Engineer: The target is prefoldin subunit 4 from Sarcocystidae, possibly just one domain of it: MDVDVTEEAQKRICRFSSLNHTFVDLESRIEKLSDDIRTLRDAQEEVMIAINPEDVMLKVGECFAAVDTETAEEVLERQLAEKQKLLGDCKEQLEATKTEMTELKAKLYGEFGDRINLDK

The starting design is a 93-residue minibinder: SSSSSSSSSSEDAKERRRLRSKLRKASQEALRLLQDIKENKDLTEDQEERIRKIFDEDPEVFKSSDDFSISELRRFFDRMEDAVEELEEIKND

Here is the predicted structure of the unmutated complex.
């Protein structure tokens, strides 16, 4: 049996679809940030075992910097902290997105029962 | 046999030390400028993108400048000088 879909129900369905897109994007970003963090930690280990502490080279972006190990550690630690903050922010957004999707799903299933399918 | 037979290697070593010293000074200047700029939070989106292009990719560590040719070290210095100039423009804008 077809059911009249209210304007509010249509808005919830559209919102759910938009949030699902956001959720997928956030998952991809979290995976990339996790890989970036692993790469930065590997670089930190390379600096720790440098034989000549006054002759270290860092490739950063388009540039190669000549630095000592103290400076290299500071640069890597700053970049690591930035990536960890971004990862935390993305995880918070993912949980918020997941929570709103669950709320919308419950409202739509409560109104329409099994006449709709929002599983993804 | 002459001990001066290593003079070509001695000239290369001297040039490498010169280039490494120049690159180190330019690197320190660029990093100092970047820190000064980041403490000033009034950057435009265009300026932030320009900085990101210079410094915001995954770092790779090399244990020695000896891993690179003299030609490569010269190119690294030239590129770093360009970065310093660009950062100075951003700071002074």
């Amino acid at each position: 049996m077809d059911v009249d879909v209210t304007e509010e129900a249509q808005k919830r369905i559209c919102r759910f679809s938009s949030l699902n897109h956001t959720f997928v994007d956030l998952e991809s970003r979290i995976e990339k940030l996790s890989d970036d963090i692993r790469t930065l930690r590997d670089a930190q280990e390379e600096v720790m075992i440098a034989i000549n502490p006054e002759d270290v080279m860092l490739k950063v972006g388009e540039c190669f910097a000549a630095v000592d190990t103290e400076t290299a550690e500071e640069v890597l630690e700053r970049q690591l902290a930035e990536k960890q903050k971004l990862l935390g922010d993305c995880k918070e957004q993912l949980e918020a997105t997941k929570t709103e999707m669950t709320e919308l799903k419950a409202k739509l299933y409560g109104e329409f029962g099994d006449r709709i399918n929002l599983d993804k | 046999s002459s001990s001066s037979s290593s003079s070509s290697s001695s000239e290369d070593a001297k040039e490498r030390r010169r280039l490494r010293s120049k690159l180190r000074k330019a690197s320190q200047e660029a990093l100092r400028l970047l820190q000064d700029i980041k403490e000033n939070k009034d950057l435009t989106e265009d300026q932030e993108e320009r900085i990101r292009k210079i410094f915001d990719e995954d770092p790779e560590v090399f244990k020695s400048s000896d891993d690179f040719s003299i030609s490569e070290l010269r190119r690294f210095f030239d590129r770093m000088e360009d970065a310093v100039e660009e950062l100075e423009e951003i700071k002074n804008d």

Where does it sit?

Analyst: On a target hairpin running from Val56 to Val67, and on the helices beside it. A short binder strand pairs with the hairpin's edge, while the binder's first and third helices lie against the site. All structures and binding effects here are computed, not measured.

Engineer: Each trial mutates the parent sequence, the best binder so far. Is the variant with Gln35→Phe and Glu60→Ser predicted to bind more strongly?

Analyst: Yes, it appears to. Gln35, on the first helix, has no steady contact, whereas phenylalanine packs against target Glu74, Val75 and Arg78. In the loop before the strand, Ser60 trades a backbone pairing with target Lys59 for a side-chain bond to that backbone, and adds hydrogen bonds to target Gln79. The pose shifts, and binder Gln28 gains bonds to target Asp68 and Thr71. Either mutation could be responsible, and both carry forward.

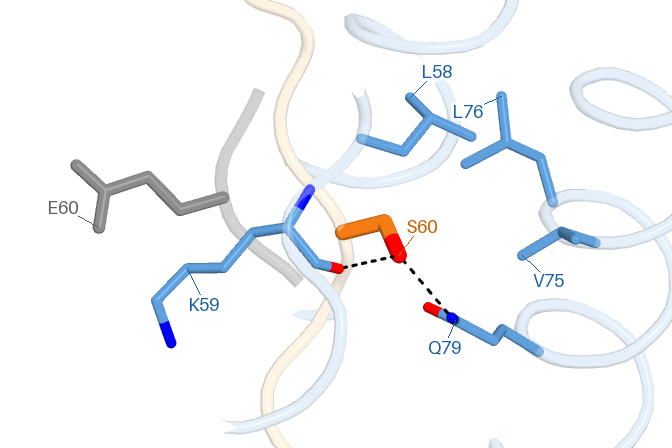
Glu60→Ser near target Leu58, Lys59 and Gln79, with the old binder laid onto the new pose, the old side chain gray, the new one orange and target residues blue. Dashes in these pictures mark polar contacts in a single prediction; the text goes by what most predictions agree on, which may be fewer bonds.

Engineer: How should Leu31→Trp with Glu57→Asp rank against the parent sequence?

Analyst: Level in predicted binding, so neither is kept. On the first helix, tryptophan retains leucine's contact with target Val75 and exchanges Thr71 for Val60. Loop residue 57 bonds to target Lys83 through its backbone, which aspartate does equally well.

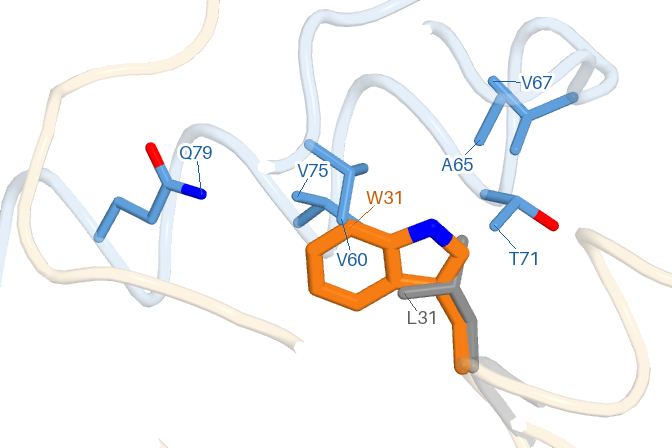
Leu31→Trp among target Val60, Thr71 and Val75.

Engineer: Which way does affinity move with Ser27→Met and Glu39→His?

Analyst: Sharply downward in the prediction, with no reliable placement of the binder. Both sit on the first helix. Ser27 nestles against target Ala65 and Ala66, bonding to the latter's backbone, and methionine may not fit. Glu39 forms a salt bridge with target Arg78 that histidine is unlikely to replace. Their effects cannot be separated.

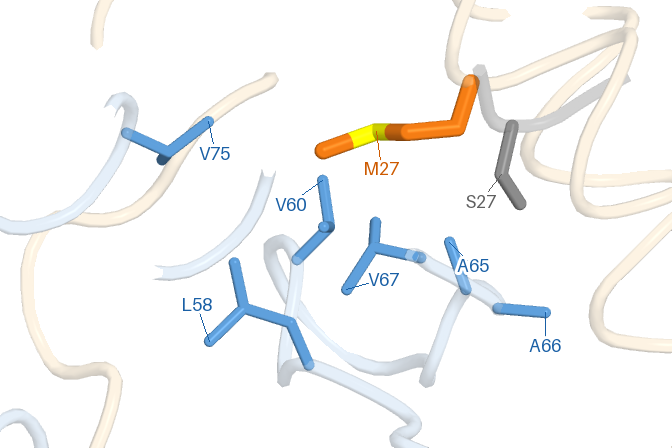
Ser27→Met beside target Ala65, Ala66 and Val67.

Engineer: How would Asp58→Tyr change engagement with the target?

Analyst: It is predicted to weaken it. This loop aspartate only grazes target Lys32, Lys59 and Gln79, and tyrosine merely brushes Lys59. Losing a negative charge near lysines may matter, as may binder Gln28 and Leu31 losing contact with target Thr71.

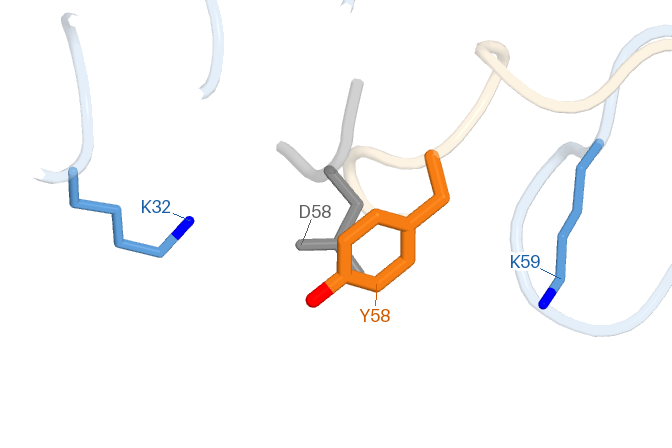
Asp58→Tyr near target Lys32 and Lys59.

Engineer: Claim: the Leu73→Phe variant and the parent sequence bind about equally. True or false?

Analyst: True, as modelled. Either side chain reaches from the third helix to target Met57, so the ring finds no new partner. Leucine stays.

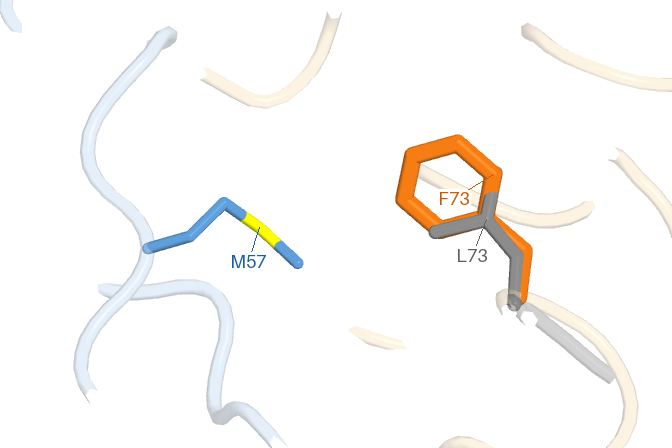
Leu73→Phe next to target Met57.

Engineer: Is Val61→His with Phe76→Trp predicted to bind more strongly?

Analyst: No, it appears comparable, and is not kept. In the strand, His61 preserves the backbone pairing with target Lys59 but loses valine's contact with Phe64. On the third helix, Trp76 still covers target Cys63 and Phe64, though no longer Met57.

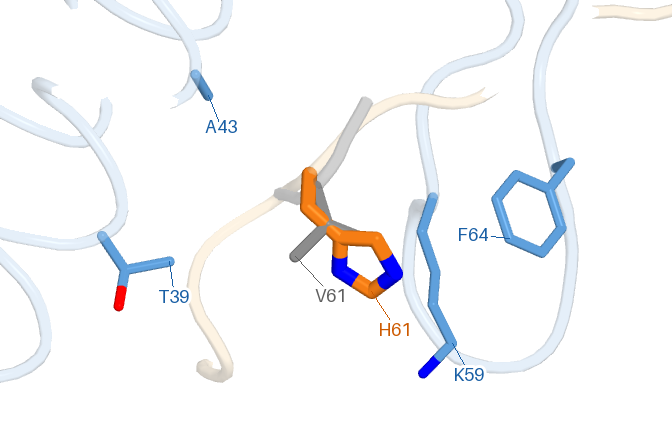
Val61→His beside target Lys59 and Phe64.

Engineer: Where should Gln28→Asn rank?

Analyst: Below the parent sequence in predicted binding. Glutamine extends from the first helix to pack on target Val67 and hydrogen-bond with Asp68 and Thr71. Asparagine has the same amide but is one carbon shorter, and apparently falls short, making only glancing contacts.

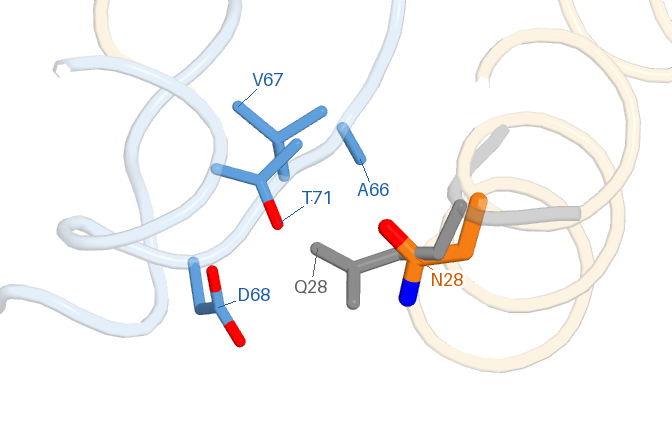
Gln28→Asn facing target Val67, Asp68 and Thr71.

Engineer: Which direction does affinity take with Leu31→Ala and Phe68→Leu?

Analyst: It is predicted to fall steeply, and no dependable pose emerges. In the parent sequence, Leu31 rests on target Thr71 and Val75, and Phe68, in the loop after the strand, on target Met57 and Phe64. Shrinking both probably strips hydrophobic packing from two separate patches.

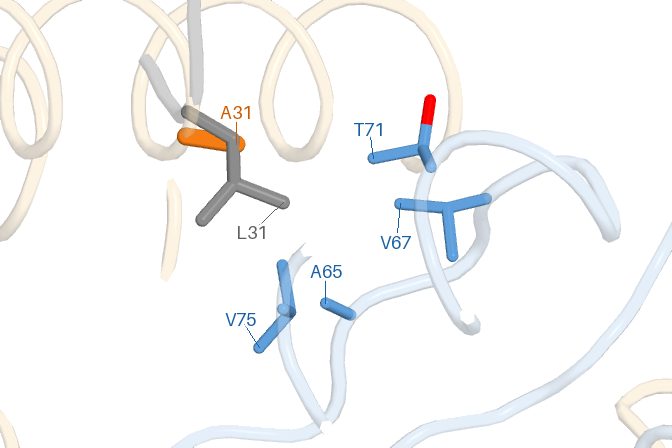
Leu31→Ala near target Thr71 and Val75.

Engineer: What would Phe76→Leu do to engagement?

Analyst: Weaken it, according to the prediction. Phenylalanine spans target Met57, Cys63 and Phe64, but leucine reaches only Phe64, and binder Gln28 also loses its hydrogen bonds. Since tryptophan is tolerated in its paired trial, this position seems to need a large aromatic surface.

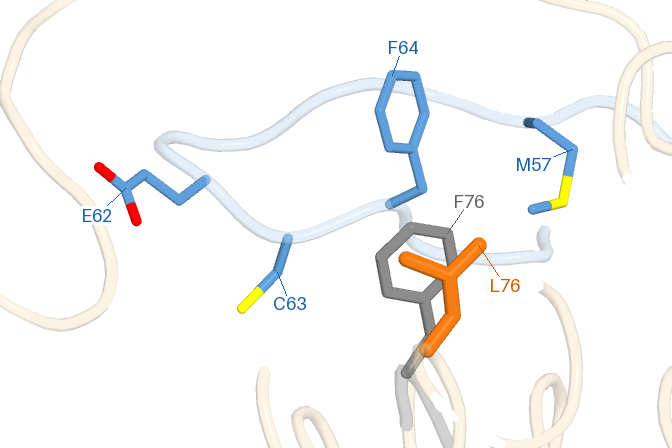
Phe76→Leu against target Met57, Cys63 and Phe64.

Engineer: Claim: Gln28→Arg with Leu31→Ala binds about as well as the parent sequence. True or false?

Analyst: False; it is predicted to bind far worse, with no trustworthy pose. The mutations replace both the amide bonded to target Asp68 and Thr71 and the leucine covering Val75. Leu31→Ala appears in two large losses, which makes it suspect, but neither isolates it.

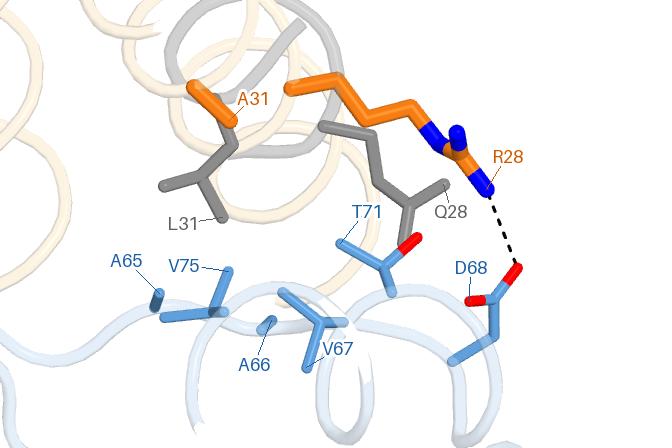
Gln28→Arg and Leu31→Ala near target Asp68, Thr71 and Val75.

Engineer: Is Ser27→Pro with Val61→Thr predicted to bind more strongly?

Analyst: No, it appears to bind much more weakly. Pro27 still touches target Ala65 but loses the packing and hydrogen bond with Ala66, and proline may distort the helix. Thr61 keeps its backbone pairing with target Lys59 but loses valine's packing there and on Phe64. I suspect the proline more, since His61 is tolerated, but that is an inference.

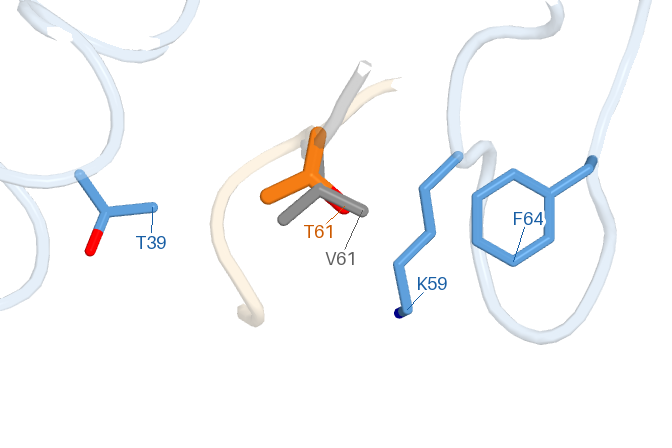
Val61→Thr beside target Lys59 and Phe64.

Engineer: How should Lys63→Phe rank?

Analyst: Above the parent sequence in predicted binding, so it carries forward. This strand residue keeps its backbone pairing with target Met57 and its contact with Phe64, and now also packs on Lys59. The ring probably suits that aromatic and aliphatic surface better than a charge facing another lysine. Binder Ile54 regains a backbone bond to target Glu62, while Gln28 loses its hydrogen bonds, so those are evidently not essential.

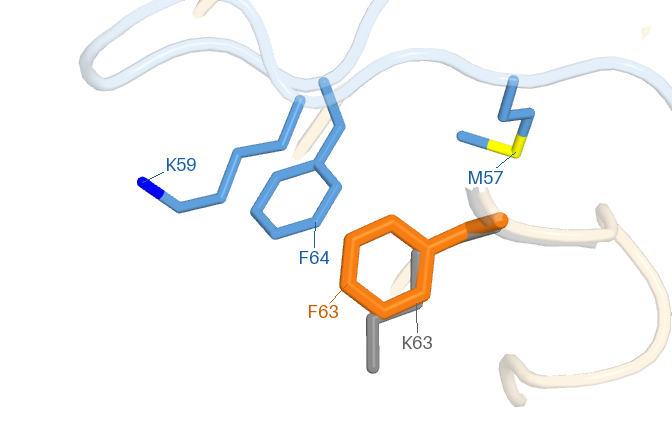
Lys63→Phe among target Met57, Lys59 and Phe64.

Engineer: Which way does affinity go with Gln28→Met and Phe62→Val?

Analyst: Predicted affinity stays put, and so does the parent sequence. Gln28 now only skims target Asp68, whereas methionine packs on Val67 and Thr71. In the strand, Val62 keeps target Ala43 and Glu46 but gives up Val47, Ala50 and Val56. A gain could be masking a loss.

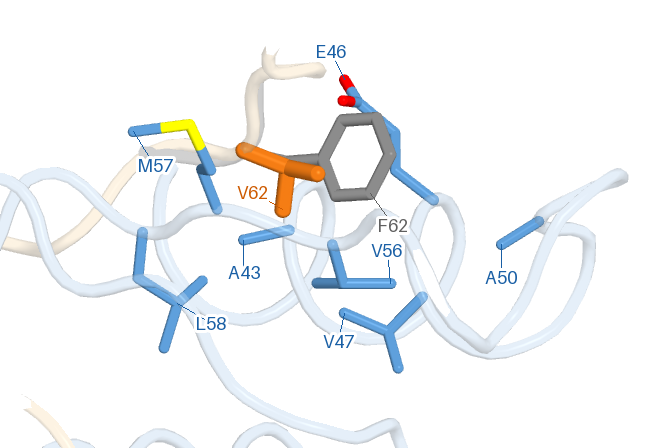
Phe62→Val facing target Ala43, Glu46, Val47, Ala50 and Val56.

Engineer: How would Pro59→Asn with Ser60→Glu change engagement?

Analyst: It is expected to weaken it. Loop residue Pro59 packs on target Asp36, Thr39 and Leu40; asparagine retains only Leu40, though it bonds to Gln79. Glu60 loses serine's bonds to target Gln79 and takes over the backbone pairing with Lys59 from binder Val61. The strand seems to slip by one residue, perhaps into a poorer alignment.

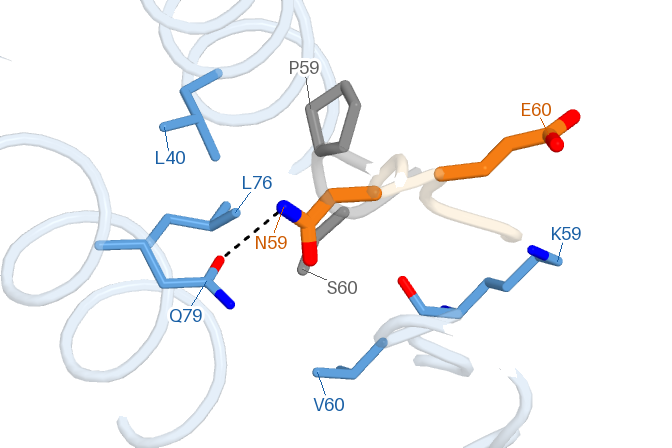
Pro59→Asn and Ser60→Glu near target Leu40, Lys59 and Gln79, with the old binder laid onto the new pose.

Engineer: Claim: Phe62→Val alone and the parent sequence bind about equally. True or false?

Analyst: True, in the prediction, and it is not kept. Valine again loses target Val47, Ala50 and Val56, but holds Ala43 and Glu46 and picks up Leu58. A smaller hydrophobic residue seems sufficient, which suggests Gln28→Met is also roughly neutral.

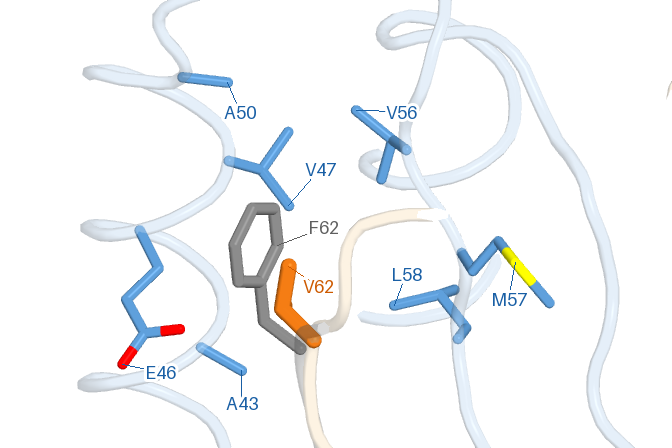
Phe62→Val near target Ala43, Glu46 and Leu58.

Engineer: Is Ser60→Gly with Ser64→Arg predicted to bind more strongly?

Analyst: No, it appears weaker. Gly60 makes backbone bonds to target Lys59 and Gln79, but lacks the hydroxyl that also holds Gln79, and may loosen the loop. At the strand's end, Arg64, like serine, hardly meets target Asp55 and forms no salt bridge. Either mutation could account for the drop.

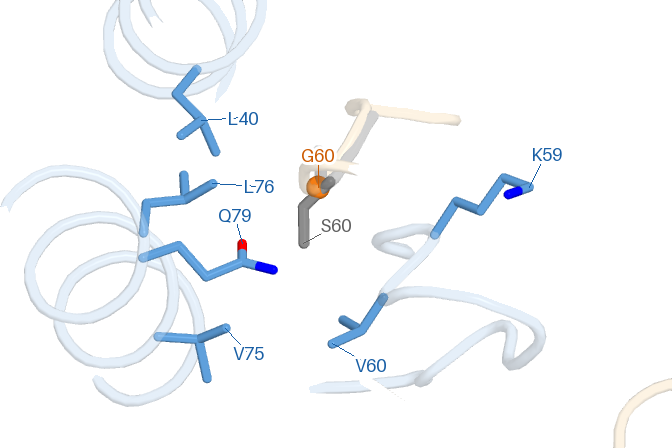
Ser60→Gly near target Lys59 and Gln79.

Engineer: How should Asp56→Gly with Ser65→Ala rank?

Analyst: Above the parent sequence in predicted binding, and both are kept. In the loop before the strand, Asp56 only grazes target Gln79 and Lys83, and glycine brushes Gly61. Glycine's flexibility may help neighboring binder Phe55 form its new backbone bond to target Gly61. Just past the strand, Ala65 trades a side-chain hydrogen bond to target Asp55 for packing, keeping the backbone pairing and the Met57 contact. Binder Arg79 loses its salt bridge with target Glu62. Neither mutation can be credited alone.

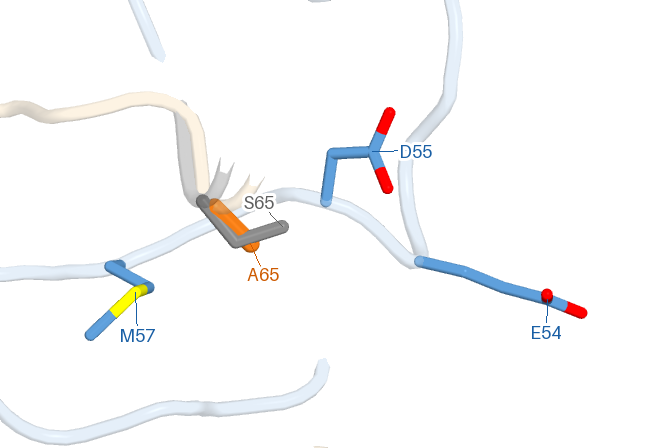
Ser65→Ala beside target Glu54, Asp55 and Met57.

Engineer: Which design is best overall?

Analyst: The one carrying Gln35→Phe, Asp56→Gly, Glu60→Ser, Lys63→Phe and Ser65→Ala. It has a confidently modelled interface and is predicted to bind far better than the start: SSSSSSSSSSEDAKERRRLRSKLRKASQEALRLLFDIKENKDLTEDQEERIRKIFGEDPSVFFSADDFSISELRRFFDRMEDAVEELEEIKND

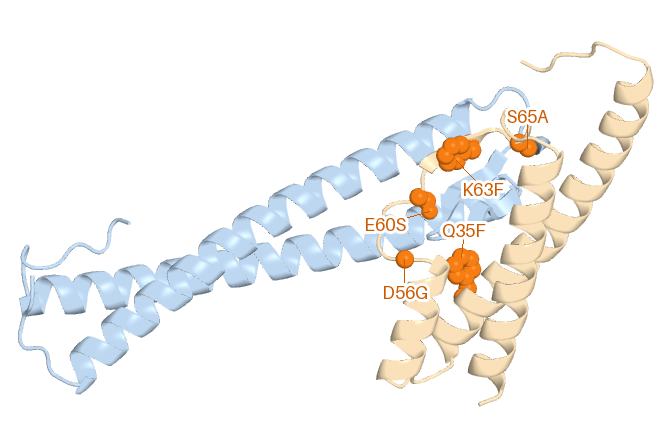
The final complex, with the target pale blue, the binder pale orange and side chains that differ from the start as orange spheres.

Engineer: What does this target want from a binder?

Analyst: The predictions favor backbone pairing along the hairpin, with binder residues 61, 63 and 65 meeting target Lys59, Met57 and Asp55. They favor aromatic cover over target Met57 and Phe64 from binder positions 63, 68 and 76, with the clearest evidence at 63 and 76. Binder position 62 accepts a large or small hydrophobic side chain.

On the binder's first helix, the favored pattern is a small serine at 27, a long neutral residue at 28, a bulky hydrophobe at 31, phenylalanine at 35 and glutamate at 39 facing target Arg78. The loops do well with Gly56, Pro59, Ser60 and Ala65. Most of these preferences rest on paired mutations and are less certain.

The predictions argue against single swaps to asparagine at binder position 28, tyrosine at 58 or leucine at 76. More tentatively, they disfavor methionine or proline at 27, alanine at 31, and replacing the Pro59 and Ser60 that lead into the strand.